A helical minibinder against a putative nickel-responsive regulator

We start with an 87-residue minibinder that lays two helices across the β-strands of its target, a putative nickel-responsive regulator from Euryarchaeota, possibly just one domain of it. Nothing here has been tested at the bench: the structures and all effects on binding come from a model.

The target sequence: MSVISISINDELLEKLDKFLHLKGFSTRSEIFREALREYVTTEVWEEEKGPLVVTGMVISSKKSESPLNTIHHKYEHVVETTLHTHLDEKNCLEIFILKGDTKDIKEFLNELKVLSGVKAVRHALISAEV

The starting binder: QKKKESESSLENIFEIALEAKKIMKNNPSDKGQAIKFFKTLFKYLPKNYSSPEFQEEFLALMEEFSGVMPKEDYEELLKIFEEALKN

Predicted structure:
Amino acid sequence: MSVISISINDELLEKLDKFLHLKGFSTRSEIFREALREYVTTEVWEEEKGPLVVTGMVISSKKSESPLNTIHHKYEHVVETTLHTHLDEKNCLEIFILKGDTKDIKEFLNELKVLSGVKAVRHALISAEV
Amino acid sequence: QKKKESESSLENIFEIALEAKKIMKNNPSDKGQAIKFFKTLFKYLPKNYSSPEFQEEFLALMEEFSGVMPKEDYEELLKIFEEALKN
């Protein structure tokens, strides 16, 4: 059995502790294991042999625009189409369709999810093996 | 279960498509990119899009396009959509 340490902001920790009582979990470790198990075992399209077609959207701050463009260029071989607009003075919305190898698509999405200034990432599998 | 996951994916796809529609209707300079997005999206729709619930929602979306995009683009998009229904 391995032990890990993580840092969590206070707001998220408060929400987690509330769920412990509501959901009947005994410990923080118990809910973390359940969440990790669900995340690891329920990504159905991660097991699909490519090529995949995935659509998604990202909401981000305008300060993230240059790093976002860098990521799009790095993965341009899977970016089939994009649609970009400014939601307001501070926020952008980008909608995309990706087509390509499962590994590359997963890497693209993961780089978006961890990028500073990204506020939301949603995605959905359209098709496996077109 | 695979069918159930596909239906959830369709709901998410439709919600993303609605955001793209808003961009197309509200931002004339983005119209060309939005049309390309919809042509690509409809080209790759999976077979379970033939379900009555999602077919009705996508047909309603198609109806809105007739007034907002060039006739040639609309006719091409409609053809792609009809091809997707056969799969």

From the binder's first helix, I13, I16 and I23 rest on the target's strands, while S9, N12 and E15 make polar contacts. The second helix contributes F37, T40, L41 and Y44. Each mutant is compared with the parent sequence, meaning the best design so far, and swap positions always refer to the binder.

We begin with L to V at position 41, which is predicted to bind far worse. The leucine rests against target I126, and with valine the model cannot place the binder reliably. Valine is shorter and less comfortable in a helix, and either could matter.

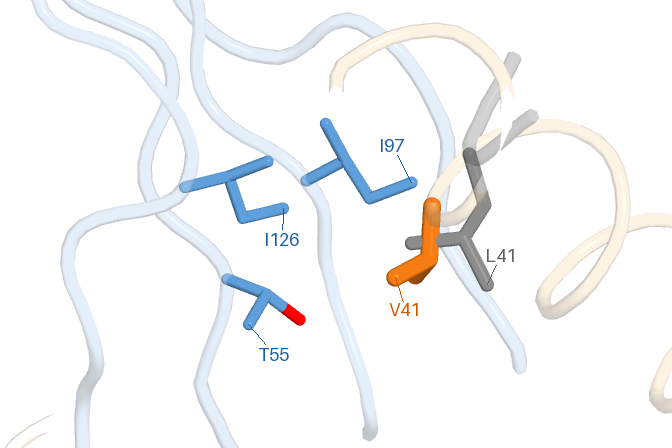
L to V at position 41 near target T55, I97 and I126, with the old side chain gray, the new one orange and target residues blue. Here and below, any dashes link polar atoms that lie close in one sampled model; a bond that most other predictions lack is treated as absent in the text.

Swapping I to P at position 13 is strongly disfavored by the calculation. This isoleucine also meets target I126, and again no dependable complex emerges. Proline lacks the backbone NH that a helix needs, so it probably disturbs the helix as well as the contact.

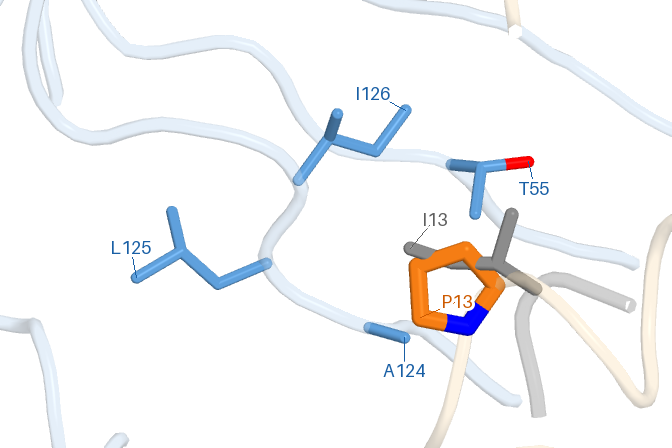
I to P at position 13, with target T55, A124, L125 and I126.

With E to M at position 19, the mutant is predicted to bind worse. Methionine keeps the glutamate's contact with target M57 and adds L93, but binder I16 loses touch with M57. The extra hydrophobic contact may come at a neighbor's expense.

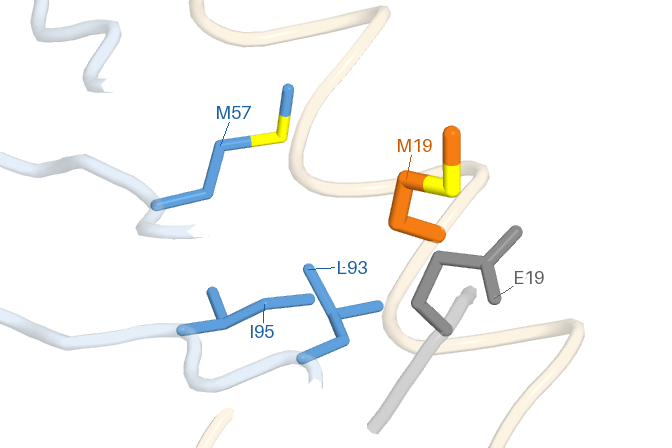
E to M at position 19, beside target M57, L93 and I95.

The next mutant pairs E to V at position 15 with E to L at position 19, and is predicted to be deleterious. The salt bridge to target R122 disappears, and residue 19 trades target M57 for I95. Binder L41 also comes away from target I126. We cannot divide the blame, though neither hydrophobic replacement at 19 has helped.

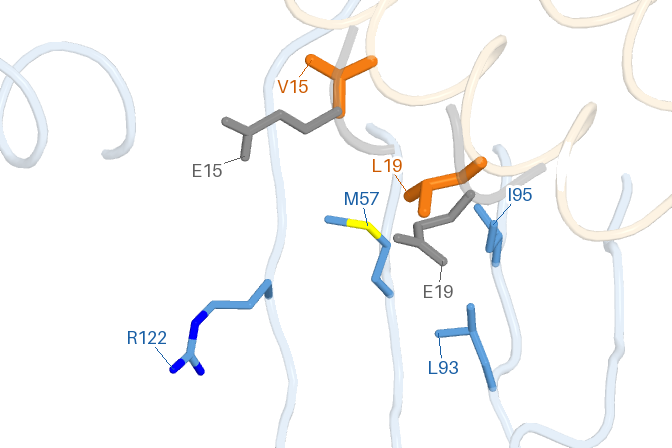
E to V at position 15 and E to L at position 19, with target M57, L93, I95 and R122.

S to W at position 9 is predicted to bind much worse. The serine hydrogen-bonds to the backbone of target L125, while the mutant has no trustworthy placement. A residue so close to the target's main chain likely has no room for an indole ring.

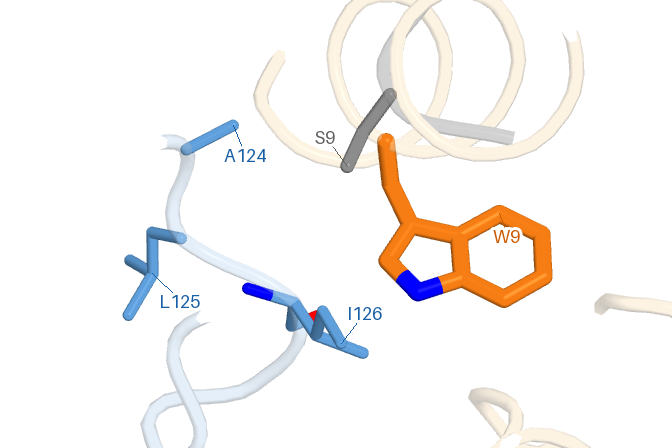
S to W at position 9, alongside target A124, L125 and I126.

Now take E to F at position 5 with K to P at position 36, a pair the calculation strongly disfavors. Residue 5 moves from target V44 to L125, and residue 36 loses its faint contact with target T81. Binder S9 loses its hydrogen bond and L41 its contact with target I126. A proline within the second helix is a plausible cause, but its effect is not isolated.

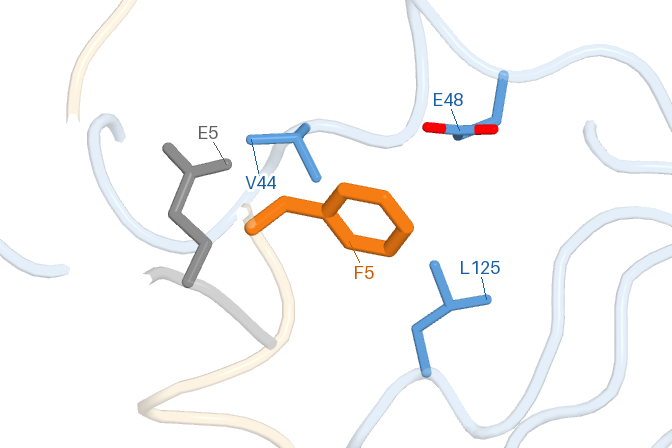
E to F at position 5, with target V44, E48 and L125.

E to S at position 15 is predicted to be neutral, and the parent sequence stays. A hydrogen bond to target R122 replaces the salt bridge, suggesting that a polar partner is enough here, with or without a charge.

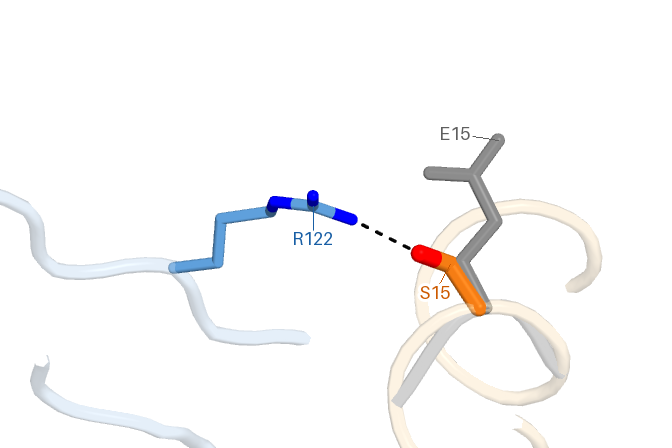
E to S at position 15 beside target R122, with the old binder laid onto the new pose.

For P to S at position 46, the prediction is worse binding. The proline touches target I126, whereas serine finds no lasting partner. Binder L41 shifts from target I126 to I97, and S9 loses its hydrogen bond. Perhaps the rigid proline helps set the shape of this end of the helix.

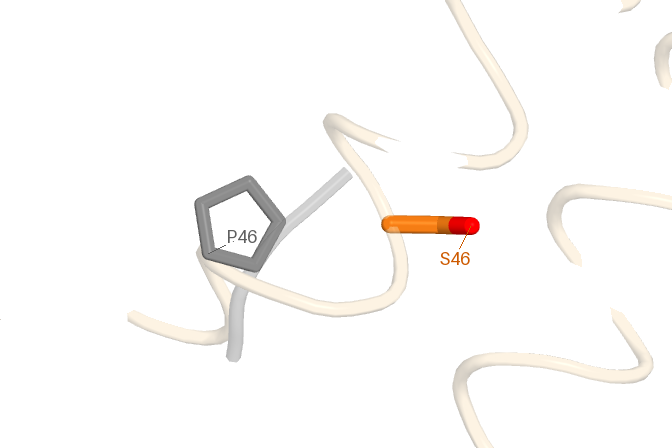
P to S at position 46, with the old binder laid onto the new pose and no target residue near enough to draw.

Y to K at position 44 is predicted to be highly deleterious. The tyrosine lies against target V53, K99 and V130 and hydrogen-bonds to K99. With lysine, the model finds no convincing arrangement, plausibly because the ring is gone and a positive charge now faces the target's own lysine.

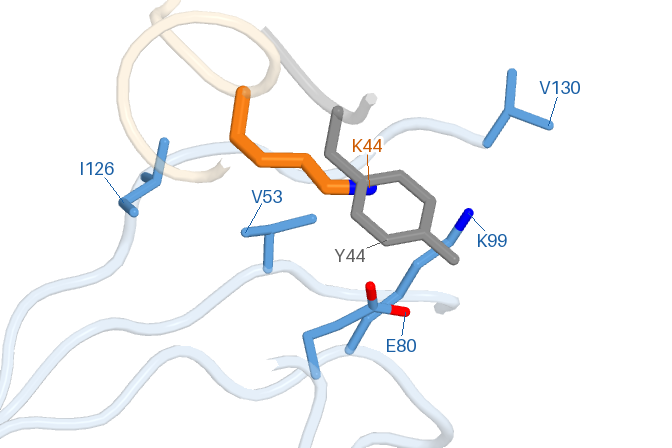
Y to K at position 44, among target V53, E80, K99, I126 and V130.

The calculation disfavors K to L at position 36. Both side chains only graze target T81, and the one notable change is that binder P46 leaves target I126. The contacts do little to explain this result.

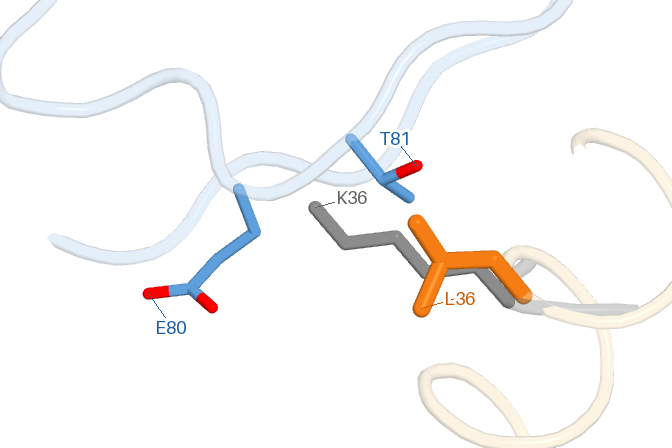
K to L at position 36, near target E80 and T81.

Combining F to Y at position 37 with N to S at position 48 gives a mutant predicted to bind better. Tyrosine keeps the ring against target I95 and I97 and adds a hydrogen bond to T55. Serine hydrogen-bonds to the backbone of target I126, where asparagine had no regular partner. Elsewhere, binder I16 reaches target H123, and binder N27 and D30 engage target T85. Both swaps seem to supply polar partners without sacrificing packing, though neither can be credited alone. This becomes the parent sequence.

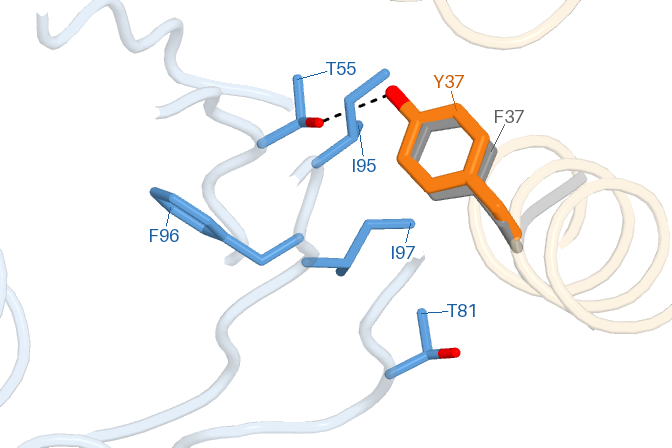
F to Y at position 37, with target T55, T81, I95, F96 and I97.

On that background, I to P at position 23 is predicted to bind worse. Proline still touches target L83 and T85, but binder N27 and D30 let go of T85, and binder A34 leaves L83. Distortion of the first helix may be unsettling the nearby residues.

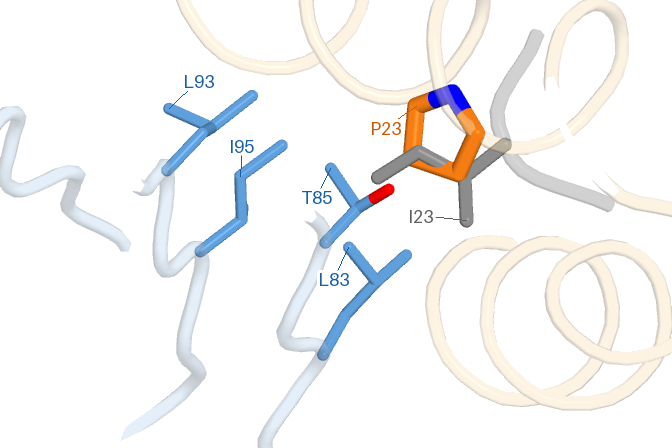
I to P at position 23, facing target L83, T85, L93 and I95.

I to V at position 23 makes essentially no predicted difference, so it is not kept. Valine holds the same contacts with target L83 and T85, and binder T40 picks up target E80. A slightly smaller branched side chain apparently serves just as well.

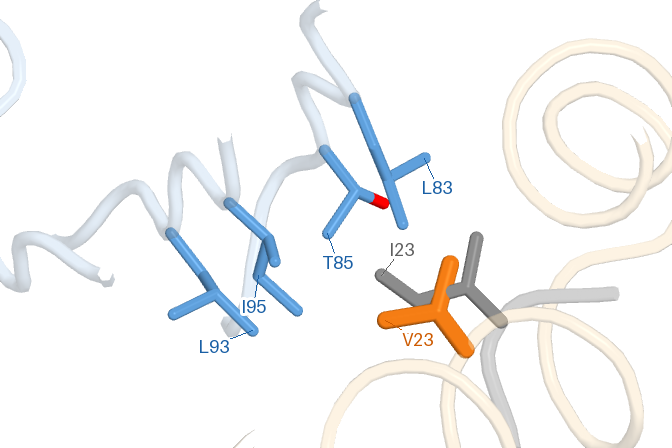
I to V at position 23, facing target L83, T85, L93 and I95.

Q to N at position 1 is favored by the calculation. Glutamine only brushes target V44, asparagine has no persistent contact, and farther away binder T40 gains target E80. That same gain accompanied the neutral valine mutant, so the contacts offer no clear explanation. The swap joins the parent sequence.

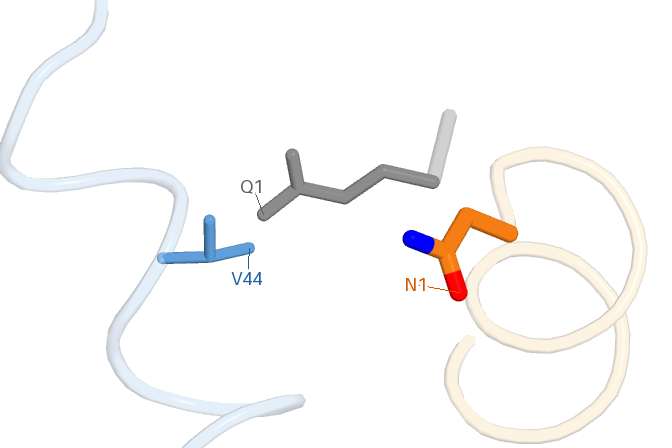
Q to N at position 1, with target V44.

Together, K to Y at position 3 and I to A at position 23 are predicted to be deleterious. Residue 3 stays clear of the target in both forms. Alanine still meets target L83 and T85, but binder I13, A34 and T40 lose target T55, L83 and E80, respectively. Alanine may be too small to support the surrounding packing, although the tyrosine could contribute.

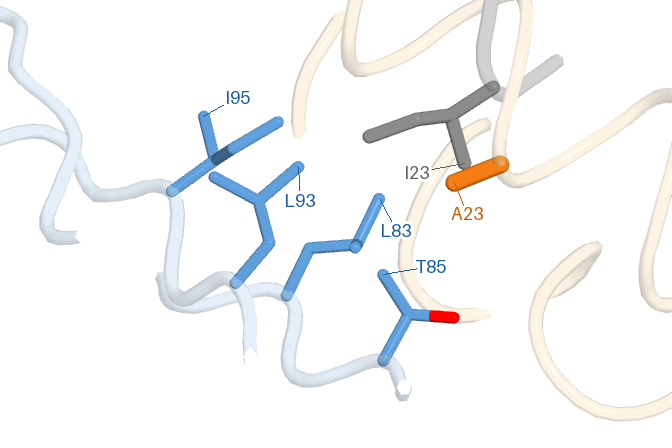
I to A at position 23, facing target L83, T85, L93 and I95.

A mutant carrying N to D at position 12 and L to V at position 41 is predicted to bind far worse. Aspartate keeps light contact with target R122 and A124 but leaves E38 and T42, possibly repelled by the glutamate. Valine still reaches target I126, yet binder I13, A34 and T40 lose target T55, L83 and T81, respectively. Since this valine was very costly alone in an earlier parent, it may account for much of the loss.

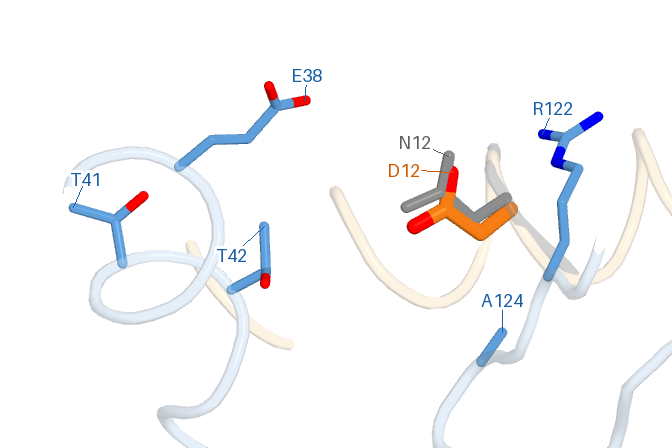
N to D at position 12, near target E38, T41, T42, R122 and A124.

Y to S at position 44 is disfavored by the calculation. In this parent the tyrosine lies against target V53 and K99 and hydrogen-bonds to E80 and K99. Serine retains only V53, and binder S48 loses its bond to the target backbone. Along with the lysine result, this suggests that the site needs the tyrosine's ring and far-reaching hydroxyl.

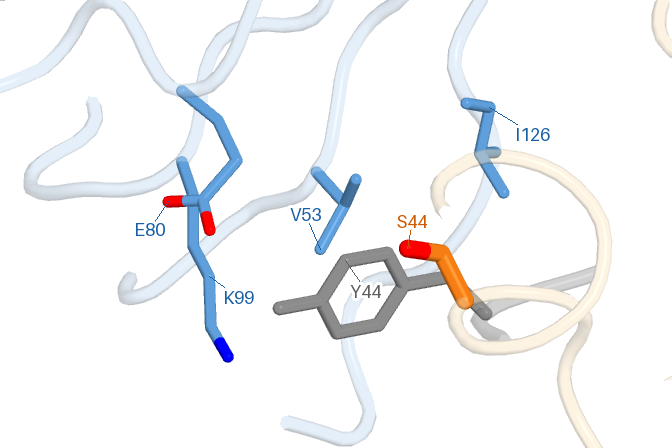
Y to S at position 44, among target V53, E80, K99 and I126.

The best design overall therefore carries Q to N at position 1, F to Y at position 37 and N to S at position 48. It is predicted to bind far better than the starting design, with a confidently modelled interface.

Its sequence: NKKKESESSLENIFEIALEAKKIMKNNPSDKGQAIKYFKTLFKYLPKSYSSPEFQEEFLALMEEFSGVMPKEDYEELLKIFEEALKN

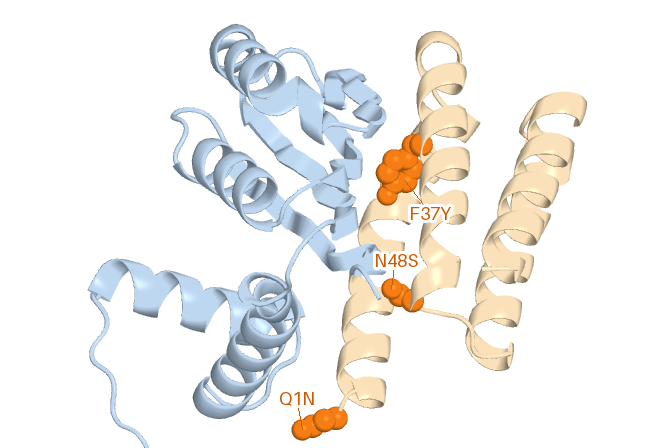
The whole final complex, with the target pale blue, the binder pale orange and side chains that differ from the start as orange spheres.

So what does this target want? The predictions favor a hydrophobic center, with binder I13 and L41 on target I126, binder I16 over target T55 to M57, and isoleucine or valine at 23 against target L83 and T85. They favor tyrosine at 44, reaching target V53, E80 and K99, and, as a pair, tyrosine at 37 for target T55, I95 and I97 with serine at 48 for the I126 backbone. Around that center they favor polar residues: a small serine at 9 for the target's L125 backbone, glutamate or serine at 15 for target R122, and the original E19 and K36. Asparagine is preferred at 1, for unclear reasons.

The predictions argue against new prolines in the helices, removing the existing one at 46, bulk at 9, valine at 41 and losing the ring at 44. They also give no reward for making the polar positions 19 and 36 more hydrophobic.